Researcher: The target is a heme-binding protein from Acetobacteraceae: MHTLYHRIDSAMTAIEAHSERYCCCVLNEQGQEILFFRSTEILPCSEGFSRAKAVTAHAFQLDTQTLLTISQITEAIKDTRYCFLAGGLIFPSPTGKTLFIGLSSDKPDSDHKAALAAAQALTSTEILP

The starting design is a 63-residue minibinder: SMSEAERKELIKKAKKVLKLINKNIEKVKRQIAETEDPEDRERLEARYKLMIKLRSLILKEIN

Backbone model:
Amino acid sequence: MHTLYHRIDSAMTAIEAHSERYCCCVLNEQGQEILFFRSTEILPCSEGFSRAKAVTAHAFQLDTQTLLTISQITEAIKDTRYCFLAGGLIFPSPTGKTLFIGLSSDKPDSDHKAALAAAQALTSTEILP
Amino acid sequence: SMSEAERKELIKKAKKVLKLINKNIEKVKRQIAETEDPEDRERLEARYKLMIKLRSLILKEIN
Repeated sequence: MHTLYHRIDSAMTAIEAHSERYCCCVLNEQGQEILFFRSTEILPCSEGFSRAKAVTAHAFQLDTQTLLTISQITEAIKDTRYCFLAGGLIFPSPTGKTLFIGLSSDKPDSDHKAALAAAQALTSTEILP
Repeated sequence: SMSEAERKELIKKAKKVLKLINKNIEKVKRQIAETEDPEDRERLEARYKLMIKLRSLILKEIN
């Protein structure tokens, strides 16, 4: 039950390969925030963006960079609750439970890769079938 | 306003997304068939309806 907390340091290290300044939000399958962590220095608005990206990935069951394509075709899914910029990620864990991650950093072009790195670090150790 | 070339490229990307949505629809259908818990079923049925709506929105724009 404590495995995510033991993995935060590893996840922070993995994200730092992409950006030193970030916010990372993790939701469970029910959409509940189970983890939030951040670098010491990041713009305050990044907290909101990281949460909105996670909420968006959970609501639509797709990565936000994928949803950006849909949001460019139709206005029907646009809503102030959502952020369709890259960095929202749906990630199945090795235990079969899906995590929803939102990462916002000062290097937006790396946000998807950083979110993936965080997800892999959060789930890599003590993987059980 | 979006150029004709830009819209054509966007439609190509949207067709790839449509394939992902169709895959998700089949996954959710299997999950609904396998689930016996009423709360899980309700959540999965809402997810199915969302996927159907997303498919419809995309199809409207590319056809």

Where does it sit?

Modeller: Its first helix lies against the target's Thr66, Thr69, Ile70, Gln72 and Ile73, and its second against Phe60, Gln61, Ile70, Ile73 and Ala76. All structures and binding changes here are computed, with none measured in the lab. Each round is compared with the best design so far, the reference.

Researcher: Does L10G+R47K do anything to binding at all?

Modeller: Yes, it is predicted to weaken it greatly, and no reliable pose emerges. The binder's Leu10 rests on the target's Thr69, Gln72 and Ile73, and its Arg47 on Gln61. Glycine removes a side chain and loosens helices, so it seems likelier to be responsible than the conservative lysine.

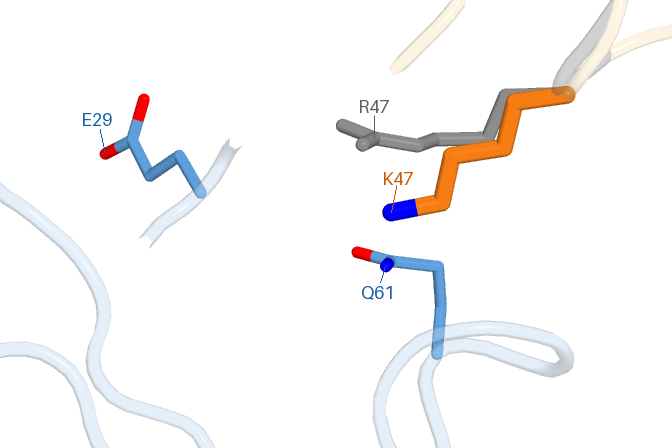
R47K overlaid on the earlier pose near target Glu29 and Gln61, with the old side chain gray, the new one orange and target residues blue. Dashes in these pictures mark polar contacts in a single prediction; only those that persist from model to model count as bonds in the text.

Researcher: Say whether K13G+A14H+L50M raises binding.

Modeller: It doesn't; predicted binding falls sharply, with no dependable pose. In the reference, Lys13 grazes the target's Thr69, Ala14 meets its Ile73 and Leu50 its Phe60. Glycine may destabilize the first helix, or histidine crowd Ile73, but the effects can't be separated.

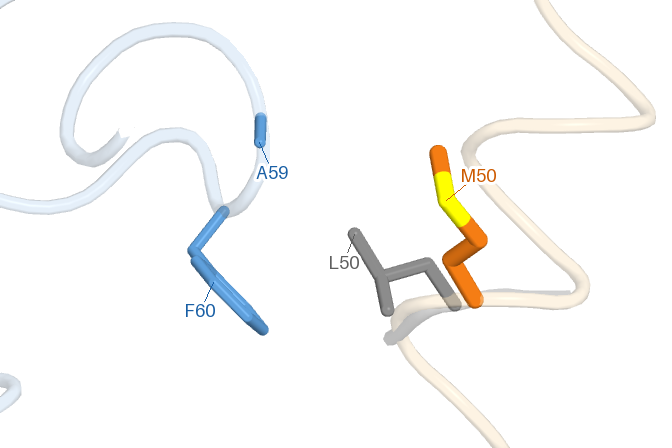
L50M overlaid on the earlier pose, beside target Ala59 and Phe60.

Researcher: Does A14S tend to improve or spoil binding?

Modeller: It tends to spoil it in the prediction. Alanine sits against the target's Ile73, whereas serine only brushes Ile73 and Thr69, and the binder's Leu10 loses Thr69. A hydroxyl probably suits this nonpolar spot less than a methyl does.

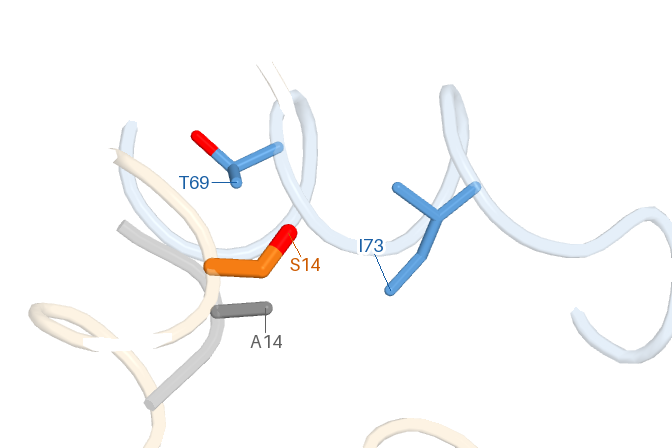
A14S with target Thr69 and Ile73.

Researcher: Does I58P have any effect?

Modeller: Yes, modelled binding is far weaker and the placement becomes uncertain. The binder's Ile58 leans on the target's Ile70. Proline probably sacrifices that hydrophobic contact and distorts the second helix.

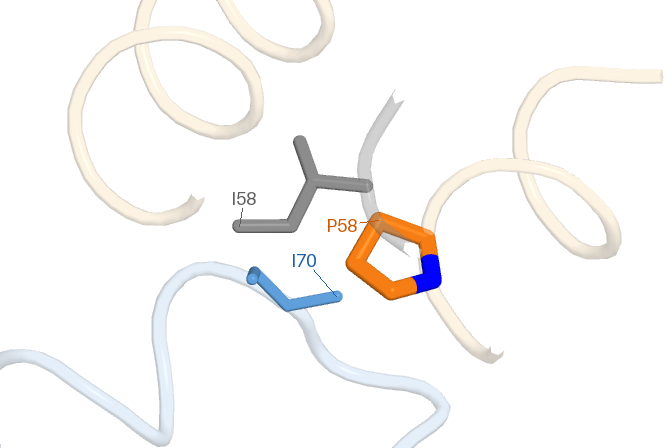
I58P with target Ile70.

Researcher: Say whether K16P+K27R strengthens binding.

Modeller: It does, by a large predicted margin, and this becomes the reference. Neither position holds a steady target contact before or after, so direct contacts don't explain it. Elsewhere, the binder's Arg43 gains a salt bridge to the target's Glu29, though its Asp40 also nears that like charge. Its Leu20 reaches Thr66, while its Leu10 leaves Thr69 and Gln72.

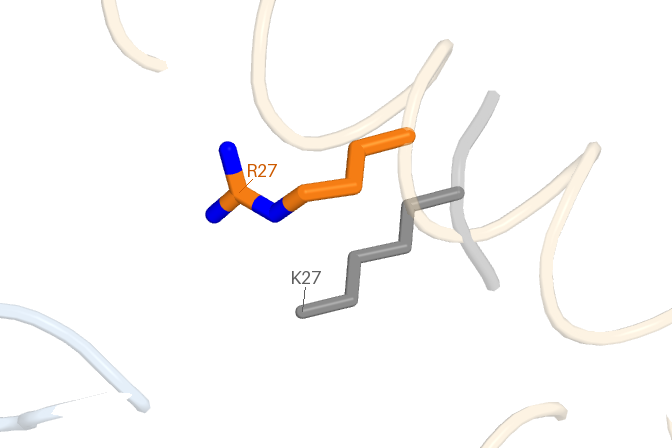
K27R, with no target residue close enough to draw.

Researcher: Is R43M a help or a hindrance?

Modeller: A help, by the prediction, and it is carried forward. Arg43 pairs with the target's Glu29 but also lies near its positive Lys97. Methionine instead rests on the target's Gln30, and the pose shifts: the binder's Leu10 gains Ile70 and Gln72, its Leu20 trades Thr66 for Leu62, and its Asp40 leaves Glu29. Relief from like charges may outweigh the lost salt bridge.

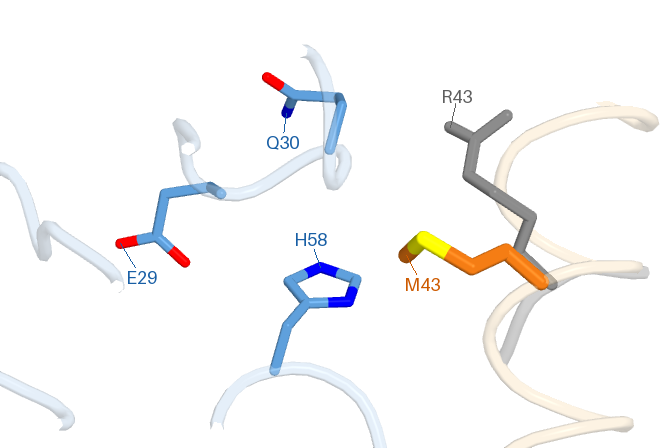
R43M with target Glu29, Gln30 and His58, the old binder overlaid on the new pose.

Researcher: Does K13R change anything?

Modeller: Yes, it greatly weakens predicted binding. Lysine lies along the target's Thr69, while arginine hydrogen-bonds to its Gln72. The binder's Leu10, Leu20 and Leu50 lose Ile70, Leu62 and Ala59 respectively, so the new bond seems to come at the expense of nonpolar packing.

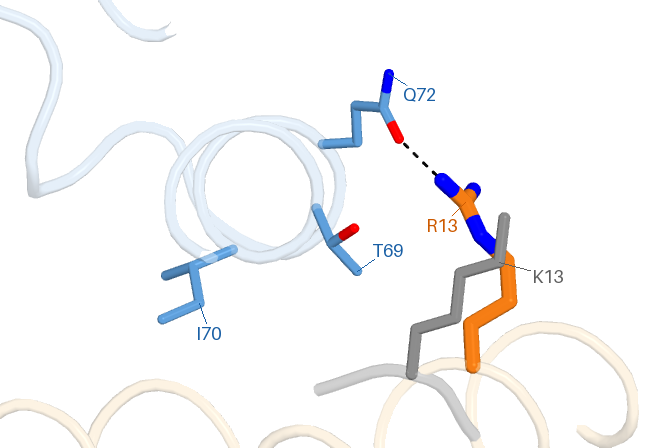
K13R with target Thr69, Ile70 and Gln72.

Researcher: Say whether L54F+L57A raises binding.

Modeller: It doesn't; computed binding drops steeply. Leu54 meets the target's Phe60, and phenylalanine adds Leu67, Ile70 and Ile77. But Leu57 covers the target's Ala76 and Ile77, whereas alanine only skims Thr74 and Ala76. Other contacts rearrange too. The ring may wedge the partners apart, or alanine may leave a gap.

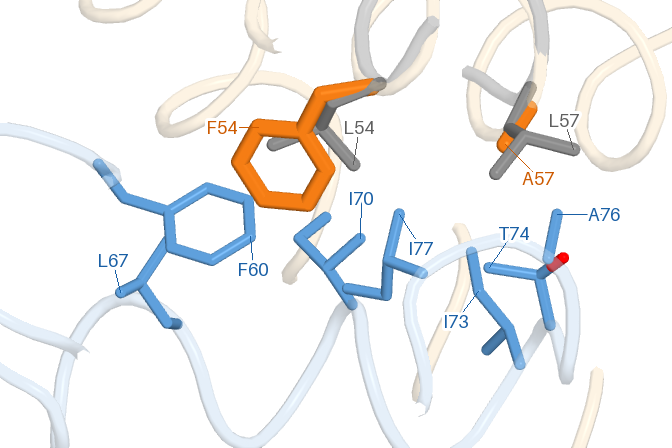
L54F+L57A with target Phe60, Leu67, Ile70, Ala76 and Ile77.

Researcher: Does E61A improve binding or spoil it?

Modeller: It seems to do neither in the model, so the reference stays. Both side chains touch the target's Ile73, suggesting that the carboxylate contributes little.

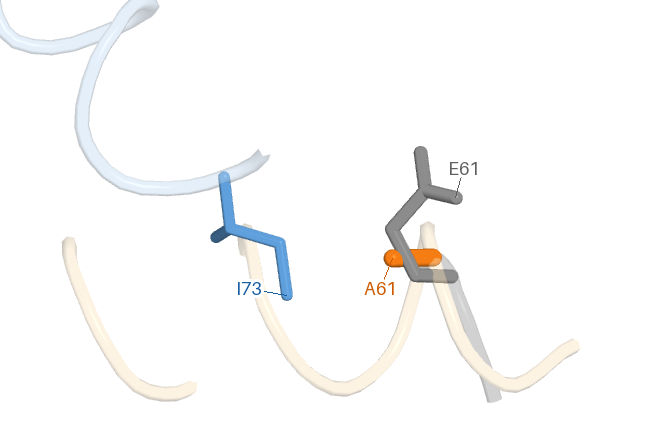
E61A with target Ile73.

Researcher: Does L50Y affect binding?

Modeller: Yes, it is expected to weaken it. Leucine contacts the target's Ala59, Phe60 and Tyr82. Tyrosine loses Tyr82 and hydrogen-bonds to the target's Arg81, while the binder's Arg47 gains a salt bridge to Glu29. Those polar gains apparently don't make up for leucine's fit.

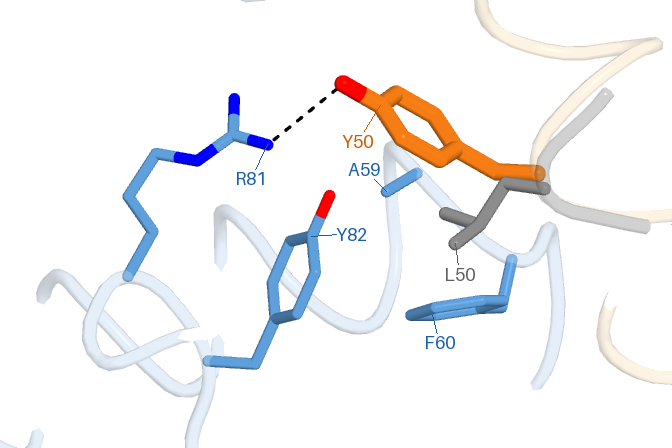
L50Y with target Ala59, Phe60, Arg81 and Tyr82.

Researcher: Say whether V17Q+D40A increases binding.

Modeller: It doesn't; predicted binding is much lower, without a trustworthy pose. The binder's Val17 sits on the target's Ile70, while its Asp40 hardly reaches Gln30. A polar amide against isoleucine is the more plausible cause, though it isn't tested alone.

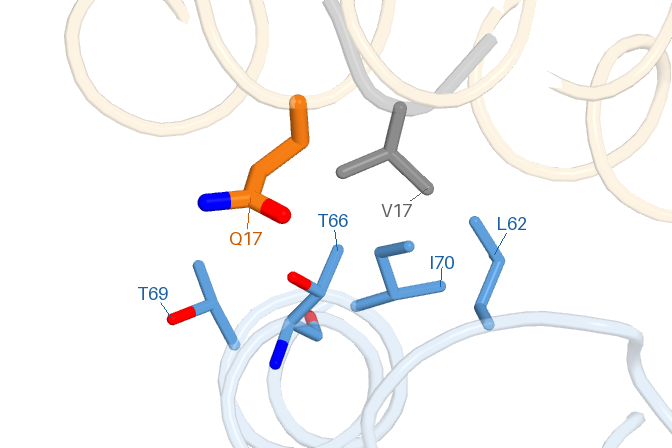
V17Q with target Leu62, Thr66, Thr69 and Ile70.

Researcher: Which way does M43Q+L57V move binding?

Modeller: Far downward, in the prediction. Gln43 keeps only a trace of methionine's contact with the target's Gln30. Val57 touches the target's Ile73 instead of Ala76 and Ile77, and the binder's Ile21 loses Leu62. Both substitutions reduce hydrophobic surface, and either could matter.

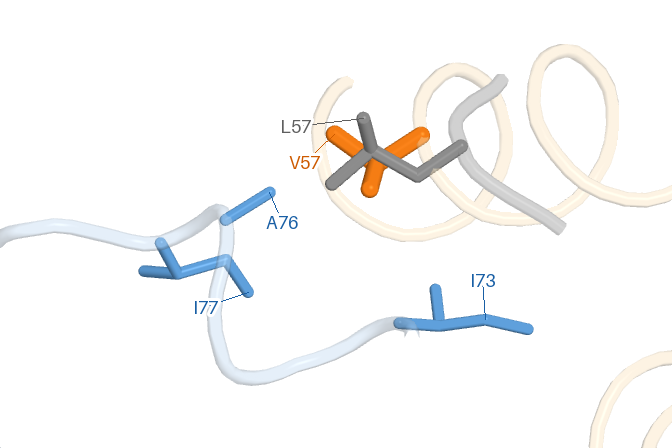
L57V with target Ile73, Ala76 and Ile77.

Researcher: Does I21V+N24I+E61F do anything to binding?

Modeller: Yes, it strengthens modelled binding and becomes the reference. Val21 eases off the target's Leu62, while Ile24 exchanges asparagine's hydrogen bond to the target's Gln61 backbone for packing against Gln61 and Leu62. The binder's Phe61 keeps the Ile73 contact, and its Met2 and Met43 pick up Gln72 and His58. More nonpolar coverage may help, but no single substitution can take the credit.

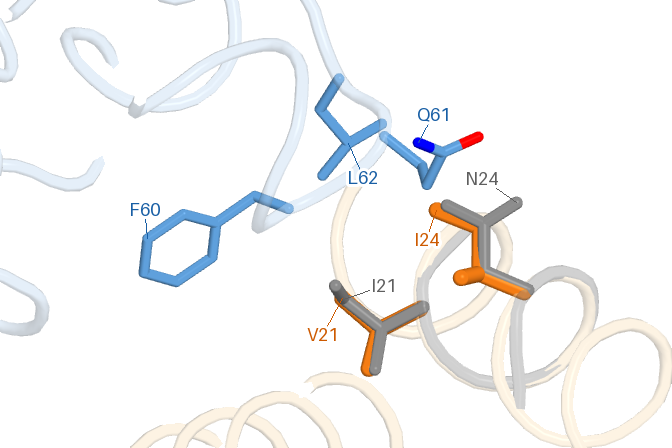
N24I+I21V with target Phe60, Gln61 and Leu62.

Researcher: Say whether M2Y+V17P+I58L raises binding.

Modeller: It doesn't; the predicted loss is large. Tyr2 only grazes the target's Gln72, where methionine rests. Pro17 still meets the target's Ile70, and Leu58 keeps Ile70 but loses Ile73. The binder's Leu10 and Leu57 also let go of Ile70 and Ile77, suggesting a looser grip on these isoleucines.

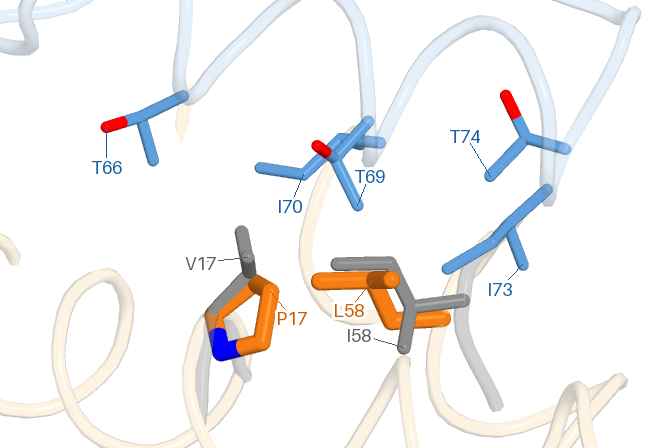
I58L+V17P with target Thr69, Ile70 and Ile73.

Researcher: Does R47I+F61Y tend to help or harm?

Modeller: Apparently neither, as computed, and it isn't kept. Arg47 hydrogen-bonds to the target's His58 and the Ala59 backbone, whereas isoleucine simply lies against Ala59 and Gln61. Tyr61 meets the target's Ile73 as phenylalanine does. Those hydrogen bonds look replaceable.

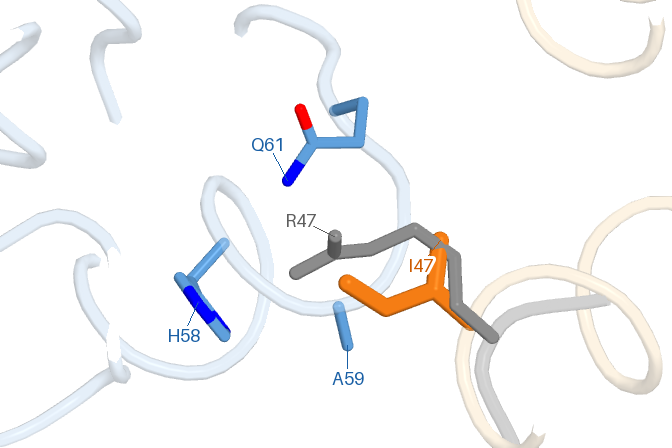
R47I with target His58, Ala59 and Gln61.

Researcher: Does R47I+L54K make any difference?

Modeller: Yes, predicted binding is far weaker, and no convincing pose remains. Since R47I is tolerated alongside F61Y, suspicion falls on Lys54, which would put a charge where leucine meets the target's Phe60.

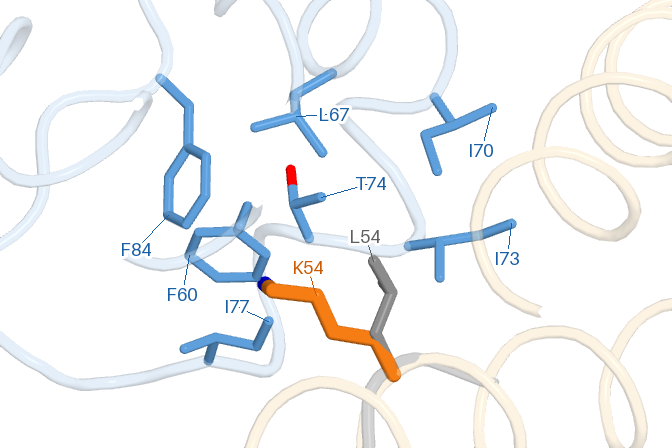
L54K overlaid on the earlier pose, among target Phe60, Leu67, Ile70 and Ile77.

Researcher: Say whether K13Y+L54N+L57W boosts binding.

Modeller: It doesn't; modelled binding falls a long way and the pose is unresolved. This alters the binder's contacts with the target's Thr69, Phe60, Ala76 and Ile77 at once. Polar asparagine may suit Phe60 poorly, and either large ring may crowd the interface.

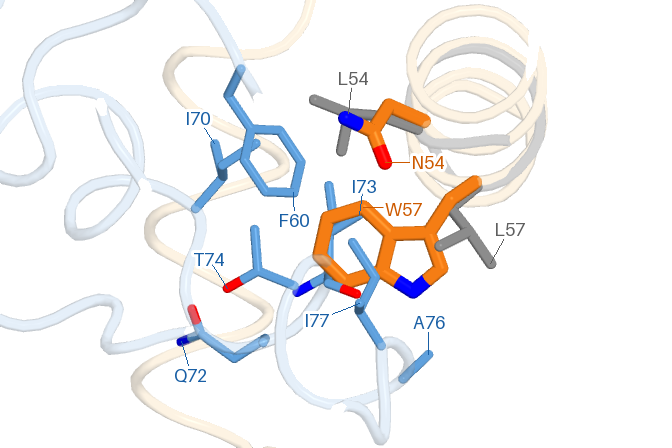
L54N+L57W overlaid on the earlier pose, near target Phe60, Ala76 and Ile77.

Researcher: Does I24V improve binding or spoil it?

Modeller: Seemingly neither, in the prediction. Valine keeps the target's Gln61 but loses its Leu62, so isoleucine's extra reach looks dispensable. The reference stays.

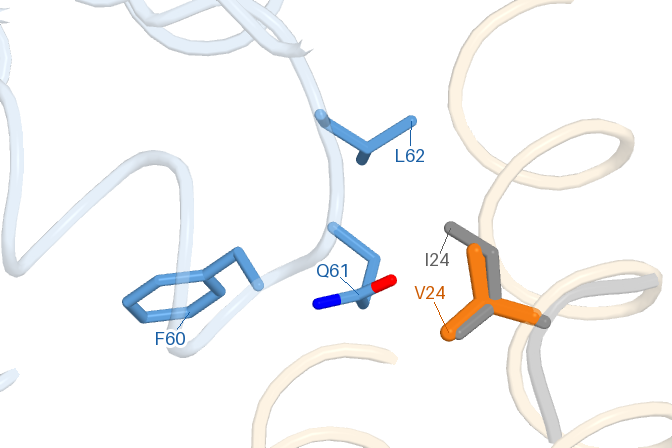
I24V with target Phe60, Gln61 and Leu62.

Researcher: Which design is best overall?

Modeller: The one carrying K16P+I21V+N24I+K27R+R43M+E61F, predicted to bind far better than the start, with a confidently modelled interface: SMSEAERKELIKKAKPVLKLVNKIIERVKRQIAETEDPEDREMLEARYKLMIKLRSLILKFIN

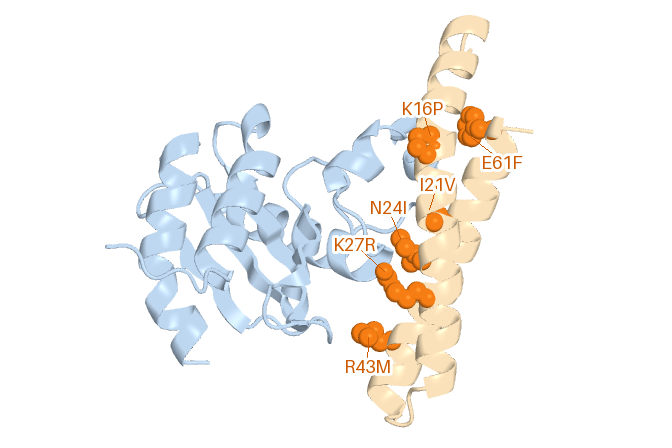
The final complex, with the target pale blue, the binder pale orange and side chains that differ from the start as orange spheres.

Researcher: What does this target want from a binder?

Modeller: The predictions favor aliphatic side chains over its hydrophobic patch. The binder's Leu10, Val17 and Ile58 cover the target's Ile70, with Leu10 and Ile58 also on Ile73. Its Leu50, Met51 and Leu54 surround the target's Phe60, and its Leu57 covers Ala76 and Ile77.

Single substitutions favor alanine over serine at binder position 14, lysine over arginine at 13, methionine over arginine at 43 and leucine over tyrosine at 50. Positions 24, 47 and 61 look more forgiving. Pro16 and Arg27 are favored as a pair, for unclear reasons, although the final Arg27 hydrogen-bonds to the target's Gln61.

The predictions argue against proline at 58 and, less certainly because those substitutions come in groups, against glycine at 10 or 13, polar residues at 17 or 54, and resizing Leu57. Here, an added hydrogen bond or salt bridge isn't expected to repay lost nonpolar packing.